Interviewer: The target is an FGGY family carbohydrate kinase from Gammaproteobacteria, possibly a single domain of it: IKGVAVTGHGNGLYLVDEEGHPVRNGIISTDSRAKEYVERWQRSPEFLTDILPKTMQSIWAGQPVALLAWLKDFEPETLQKARYIFMVKDLIRFYLTGEAFLELTDISGTNLINVRDCKYDDELLAWWELDELRDKLPPIQRS

The starting binder is a nanobody, numbered sequentially along its chain: DVQLQASGGGSVQAGGSLRLSCVASQNISDIFLMGWYRQVPGSQRERVALISKEQIVYAGSVEGRFTISRDNAKNSIYLQMNNLKPEDSAVYYCRAVKDRTYWGQGTQVTVSS

This is the structural model for those sequences.
């Protein structure tokens, strides 16, 4: 199983179709392709007032939120084919168990959830302009 | 806010050309990403072309026929559309991405066979 071979990374982005096959190569957490997305978000006044209080963390180019924004603009067909959005540990668990969920501590570092509530937040996803991907984000599981 | 004014649409016969223009209300040298999208009734907007400081991308259906360009001195981007086909008929929208996405009002392109 190819998904098991990438187990060394905490973050990153891994996309599979409904049958669990990769729709593209995974993107590792040190990837910098989305750096301009991060730079412009950090310059927004709303980041400090509206976003940071929900996410409780800064943004960087290798986070799923930034990589998804890049894919939405530059590889939209990849997102159209994807059924599930995973980080590496969640992908491995999916292959081993067949269950699609994201573990709370891993997803908390992605900027995709409200960390205070430990839940997806529709306003947060809309601010990132990623709300259309909500159905591709698996349920959050507490460990 | 970034305000965008799109123009240059019109009617043309198949095989013809049109040039769309989009003028921004502020200096586009500070805008990371700009581009053109199109929409036919009943469908979602689809990406036609995007331009950033580092790259240009096109939809496969228009590659080789359409050219996006950027003129920072005029705060404008352009879409040169050559060899137009009836399936290119749509409302074309200009997009700019700064702190968030801003859209212009559409300009209609109609290509008759």
């Amino acid at each position: 199983i190819k998904g098991v071979a990438v187990t060394g990374h905490g973050n990153g982005l891994y996309l599979v179709d409904e049958e669990g096959h990769p729709v593209r190569n995974g993107i590792i957490s040190t990837d910098s392709r989305a750096k301009e997305y991060v730079e412009r978000w950090q310059r927004s006044p709303e980041f400090l007032t509206d976003i940071l209080p929900k996410t409780m963390q800064s943004i960087w180019a290798g986070q799923p939120v930034a990589l998804l924004a890049w894919l939405k603009d530059f590889e939209p067909e990849t997102l159209q084919k994807a059924r599930y959005i995973f980080m590496v540990k969640d992908l491995i668990r999916f292959y081993l168990t067949g269950e699609a969920f994201l573990e709370l501590t891993d997803i908390s570092g992605t900027n995709l959830i409200n960390v205070r509530d430990c839940k997806y937040d529709d306003e947060l996803l809309a601010w990132w302009e990623l709300d259309e991907l909500r159905d591709k984000l698996p349920p959050i599981q507490r460990s | 806010d970034v305000q965008l004014q799109a123009s240059g649409g019109g009617s043309v016969q198949a095989g013809g050309s049109l040039r769309l223009s989009c003028v921004a209300s502020q200096n586009i040298s500070d805008i990371f990403l700009m581009g053109w999208y199109r929409q036919v009734p009943g469908s979602q907007r689809e990406r036609v072309a995007l331009i950033s400081k580092e790259q240009i991308v096109y939809a496969g259906s228009v590659e080789g026929r359409f050219t996006i360009s950027r003129d920072n001195a005029k705060n404008s981007i352009y879409l040169q559309m050559n060899n137009l086909k009836p399936e290119d008929s749509a409302v074309y929208y200009c997009r700019a991405v700064k702190d968030r996405t801003y859209w212009g009002q559409g300009t209609q392109v109609t290509v008759s066979s």

Designer: All structures and binding effects here are computed predictions, not measurements.

Interviewer: Is Val97Ile, in CDR3, likely to make the binder stickier?

Designer: No, likely less sticky, so the starting design remains the reference. Valine only grazes the target's Arg40, while isoleucine rests against it. Salt bridges form elsewhere, but the binder's Lys98 loses its backbone hydrogen bond to Arg40. These mixed changes don't clearly explain the decline.

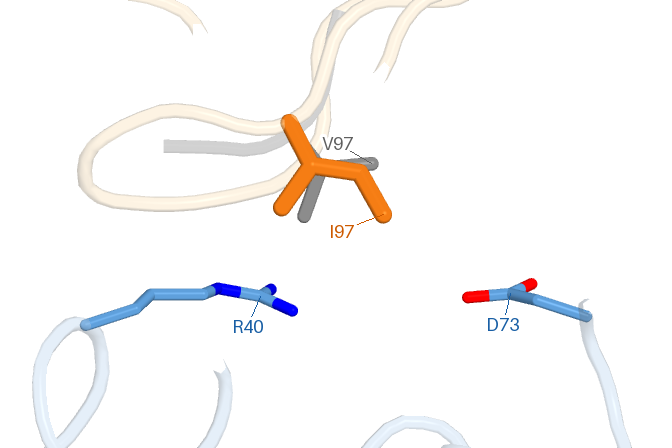
Val97Ile near target Arg40 and Asp73, with the old side chain gray, the new one orange and target residues blue. Each close-up shows one of several predicted models, with close polar atoms joined by dashes; some don't hold up in repeat predictions, and the text doesn't count them.

Interviewer: How would you classify Lys98Glu, next door?

Designer: As affinity-enhancing in the prediction, and it becomes the reference. Lysine reaches the target's Arg40 through a backbone hydrogen bond, whereas glutamate forms a salt bridge. Offering arginine an opposite charge probably explains the gain.

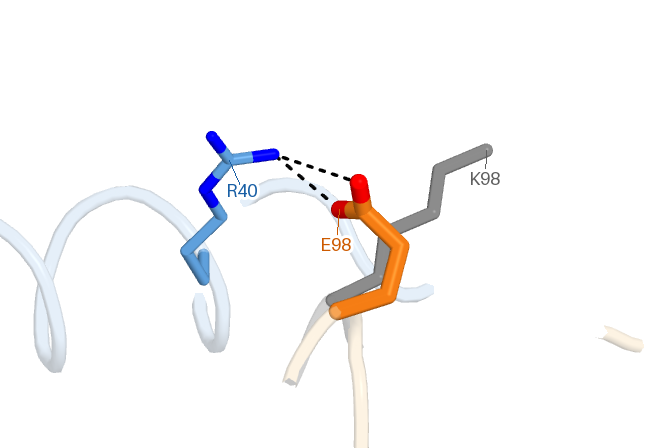
Lys98Glu with target Arg40.

Interviewer: Is Phe32Tyr, in CDR1, predicted to improve on the reference?

Designer: No, it is a large step backward. Phenylalanine lies against the target's Glu36, Tyr37 and Arg40. Tyrosine adds only a hydroxyl, yet the binder has no reliable modelled placement, leaving no contacts to explain why.

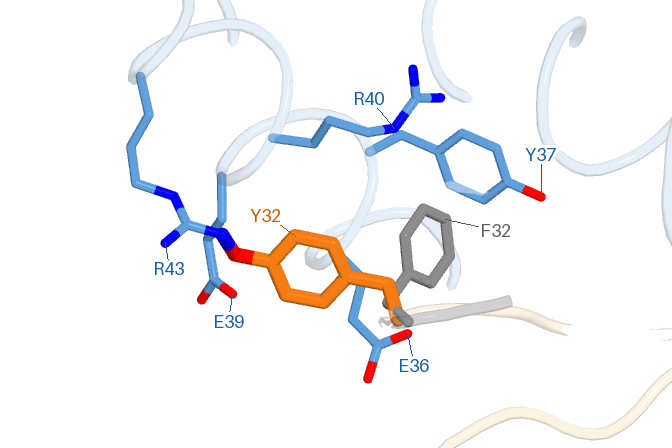
Phe32Tyr with target Glu36, Tyr37 and Arg40.

Interviewer: Does Asp30Asn + Ser52Thr strengthen binding?

Designer: Yes, predicted binding strengthens, and both edits join the reference. In CDR1, Asn30 gives up the aspartate's backbone hydrogen bond to the target's Arg40. In CDR2, Thr52 hydrogen-bonds to the target's Glu36, where serine had no stable contact. The binder's Lys53 and Glu54 add backbone hydrogen bonds to Glu36, and Glu54 pairs with the target's Lys35. This candidate alone cannot divide the credit.

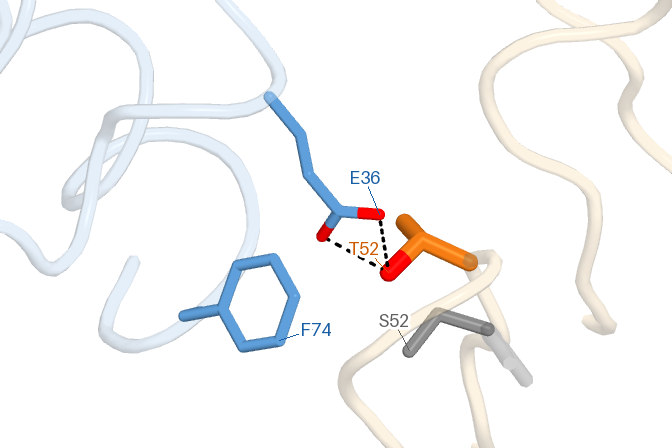
Ser52Thr with target Glu36 and Phe74.

Interviewer: Judge Phe32Glu + Arg95Lys: does binding drop?

Designer: Yes, it is predicted to drop sharply, with no dependable binding pose. Glutamate replaces a ring with a negative charge near the target's acidic Glu36. In CDR3, a shorter lysine replaces the arginine that forms a salt bridge with the target's Asp73. Either could be responsible.

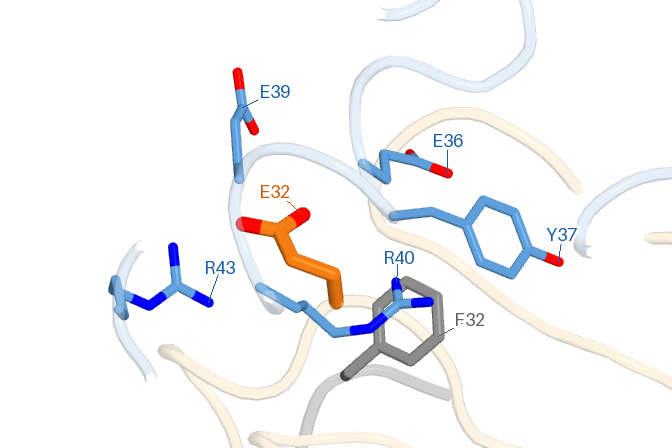
Phe32Glu with target Glu36, Tyr37 and Arg40.

Interviewer: Is Thr52Ser, a reversion, likely to make the binder stickier?

Designer: No, likely far less sticky, so Thr52 stays. Its hydrogen bond to the target's Glu36 disappears, as does that of the binder's Gln55, and the binder's Glu98 loses a salt bridge with the target's Arg43. Both side chains carry a hydroxyl, so threonine's extra methyl may help orient it.

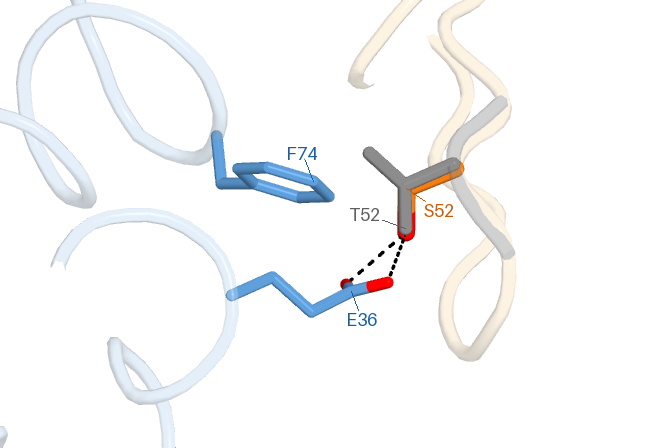
Thr52Ser with target Glu36 and Phe74.

Interviewer: Where does Thr101Trp, in CDR3, fall?

Designer: It is strongly affinity-reducing in the model. Threonine hydrogen-bonds to the target's Glu129. Tryptophan trades that for packing against the target's Trp41, Ala69, Trp128 and Glu129, while the binder's Glu54 and Gln55 lose hydrogen bonds to Glu36. The bulk may shift the binder, at a cost the new packing doesn't repay.

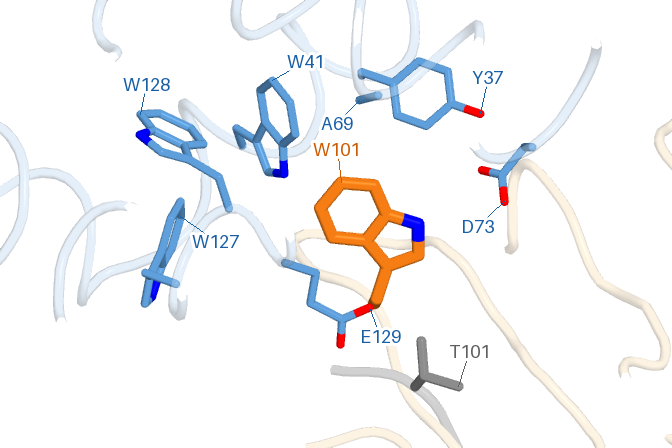
Thr101Trp with target Trp41, Ala69, Trp128 and Glu129.

Interviewer: Is Phe32Met predicted to be an improvement?

Designer: No, a big step backward. Methionine touches the same target residues, Glu36, Tyr37 and Arg40, but the binder's Thr52 and Lys53 lose their bonds to Glu36, and its Glu54 parts from the target's Lys35. A flexible chain may seat the binder less well than a flat ring.

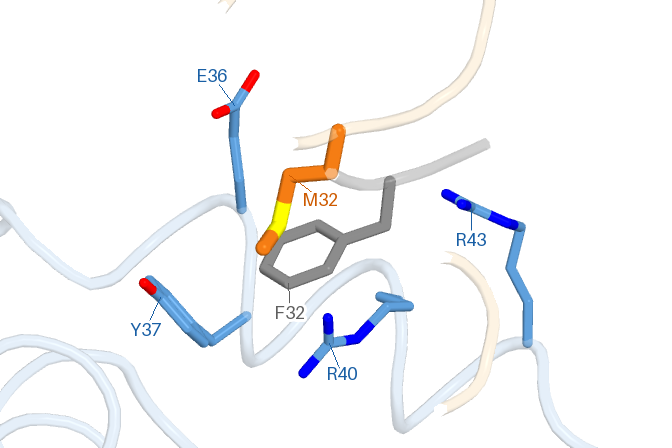
Phe32Met with target Glu36, Tyr37 and Arg40.

Interviewer: Does Val97Trp strengthen binding?

Designer: Yes, it strengthens modelled binding and becomes the reference. Valine merely brushes the target's Arg40 and Glu129, whereas tryptophan lies against Tyr37, Arg40 and Trp41. Its broad ring plausibly suits these aromatic and arginine side chains better than valine or isoleucine can. The binder's Asp99 also gains a hydrogen bond to the target's Ser44, and its Leu33 meets the target's Phe74. The gain comes despite binder residues 52 to 54 losing bonds to Glu36 and Lys35.

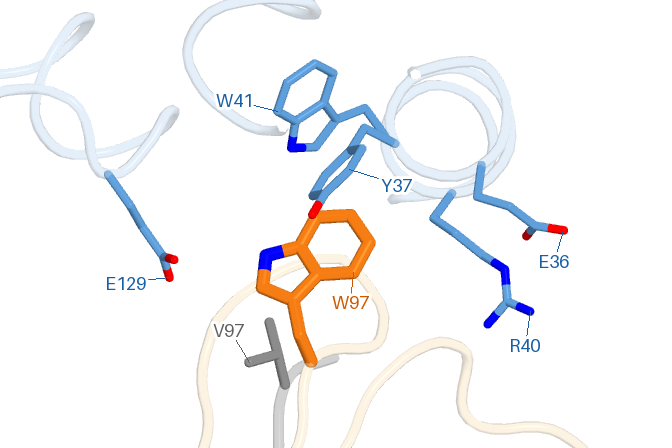
Val97Trp with target Tyr37, Arg40 and Trp41.

Interviewer: Does binding drop with Ile31Lys, in CDR1?

Designer: No, it is expected to hold steady, and Ile31 stays. Both side chains only skim the target's Arg40, so the added charge probably has little to act on.

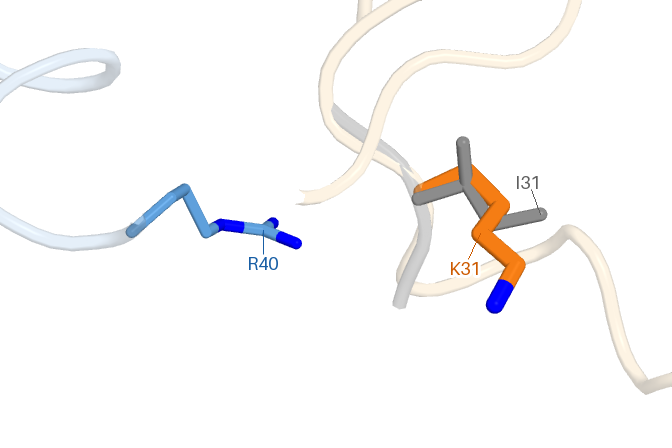
Ile31Lys with target Arg40.

Interviewer: Is Trp97Val + Glu98Lys likely to make the binder stickier?

Designer: No, likely less sticky, so Trp97 and Glu98 stay. Valine gives up the ring's packing on the target's Tyr37, Arg40 and Trp41, and the binder's Asp99 lets go of the target's Arg40 and Ser44. Lys98 regains a backbone hydrogen bond to Arg40, which Glu98 hardly touches in this reference. That suggests the lost tryptophan matters more, though the edits come together.

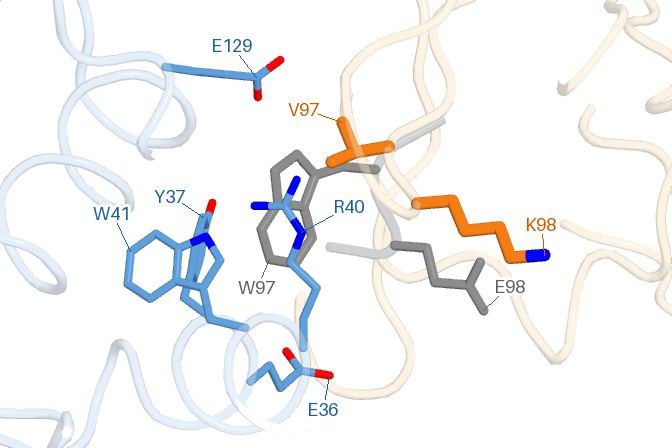
Trp97Val + Glu98Lys with target Tyr37, Arg40 and Trp41.

Interviewer: How would you classify Phe32Tyr + Leu50Met?

Designer: As neutral in the prediction, so neither is kept. Tyr32 stays against the target's Glu36 and Tyr37 but leaves Arg40. In CDR2, Met50 keeps leucine's contact with the target's Asp73 and reaches Phe74, which the binder's Leu33 releases. Gains and losses may cancel.

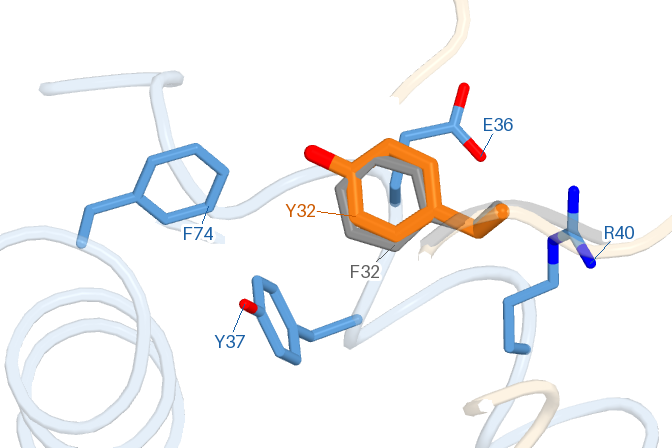
Phe32Tyr with target Glu36, Tyr37 and Arg40.

Interviewer: Is Leu50Phe predicted to improve on the reference?

Designer: No, it is roughly equal, and leucine stays. Like methionine, the ring touches the target's Phe74 as well as Asp73, and the binder's Leu33 again loses Phe74. The contact seems simply to change hands.

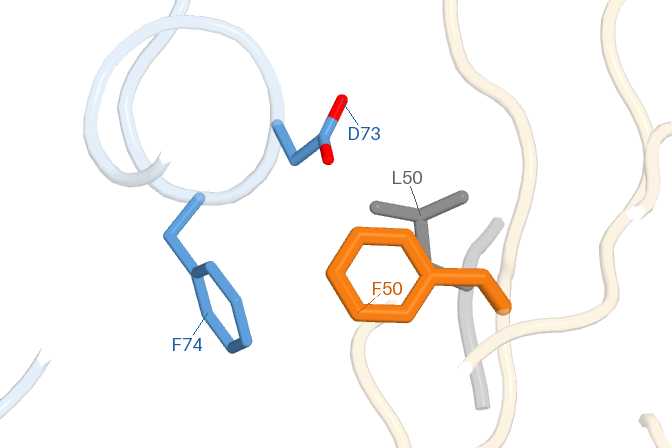
Leu50Phe with target Asp73 and Phe74.

Interviewer: Does Asp99Tyr, in CDR3, strengthen binding?

Designer: No, computed binding stays about the same, and aspartate remains. It touches the target's Arg40 and hydrogen-bonds to Ser44. Tyrosine spreads further, over Trp41, Pro45, Glu46 and Trp127, hydrogen-bonding to Trp41 and Glu46. However, the binder's Arg100 loses its salt bridge to Glu46, which may offset the gains.

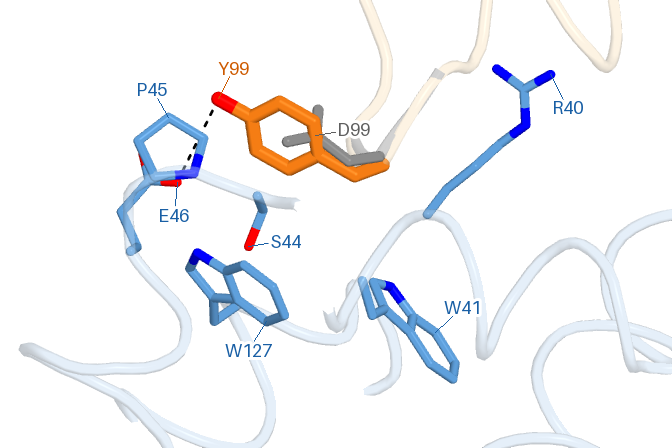
Asp99Tyr with target Arg40, Trp41, Ser44 and Glu46.

Interviewer: Does binding drop with Phe32Tyr alone, on the present reference?

Designer: No, it holds steady in the model, and Phe32 stays. Tyrosine keeps the packing on the target's Glu36, Tyr37 and Arg40. Its earlier heavy penalty therefore depends on the rest of the binder. Perhaps Trp97 now steadies the interface, though positions 30 and 52 also differ.

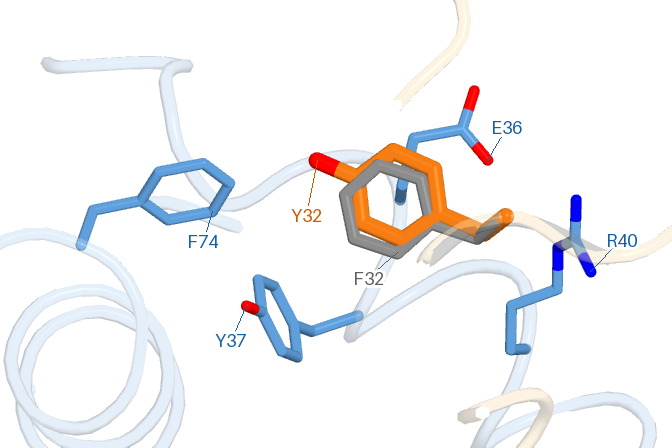
Phe32Tyr with target Glu36, Tyr37 and Arg40.

Interviewer: Is Ile31Leu likely to make the binder stickier?

Designer: No, likely unchanged, so it is not kept. Leucine, like isoleucine, makes only glancing contact with the target's Arg40. The binder's Leu33 slips off the target's Asp73 without evident cost.

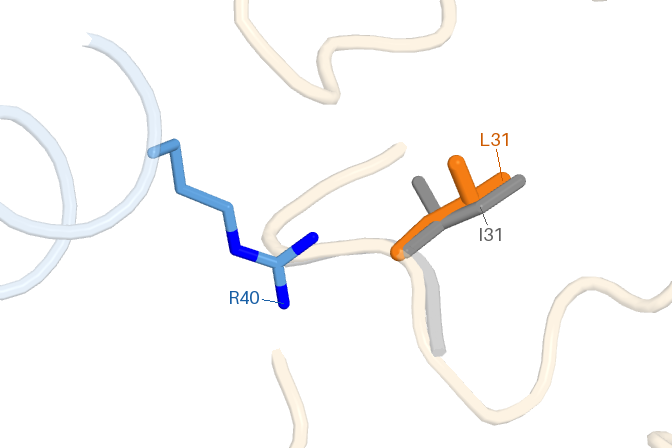
Ile31Leu with target Arg40.

Interviewer: Which design is best overall?

Designer: The one carrying Asp30Asn + Ser52Thr + Val97Trp + Lys98Glu. It is predicted to bind far better than the start, with a confidently modelled interface. Its sequence is: DVQLQASGGGSVQAGGSLRLSCVASQNISNIFLMGWYRQVPGSQRERVALITKEQIVYAGSVEGRFTISRDNAKNSIYLQMNNLKPEDSAVYYCRAWEDRTYWGQGTQVTVSS

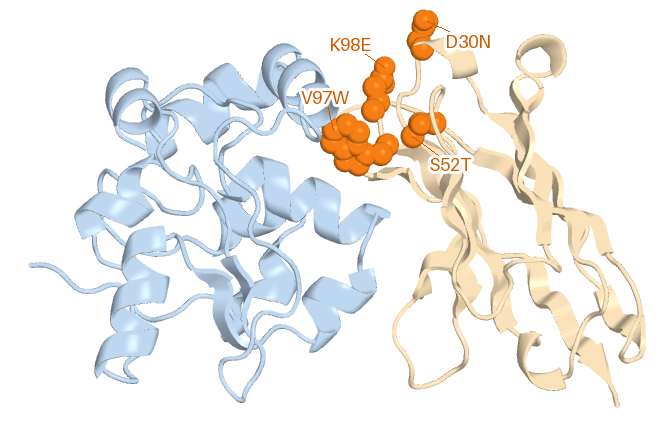
The whole final complex, with the target pale blue, the binder pale orange and side chains that differ from the start as orange spheres.

Interviewer: What does this target want from a binder?

Designer: The predictions favor aromatic rings against the target's helical patch of Tyr37, Arg40 and Trp41: tryptophan at binder position 97 and phenylalanine at 32, where tyrosine is tolerated only in the later reference. Around the target's Asp73 and Phe74, the model retains packing from the binder's Leu33, Leu50, Gln55 and Val57, with backbone hydrogen bonds supplied by its framework Arg47. Polar pairs complete the interface: the binder's Arg95, Asp99, Arg100 and Thr101 meet the target's Asp73, Ser44, Glu46 and Glu129, respectively.

Glutamate at 98 and threonine at 52 are favored where each is changed alone, although their bonds are absent from the final model. Positions 31, 50 and 99 accept the alternatives tried without gain. The predictions argue against methionine at 32, Phe32Glu combined with Arg95Lys, valine or isoleucine at 97, and tryptophan at 101. Extra contact is not enough in these models, especially when it displaces an existing hydrogen bond or salt bridge.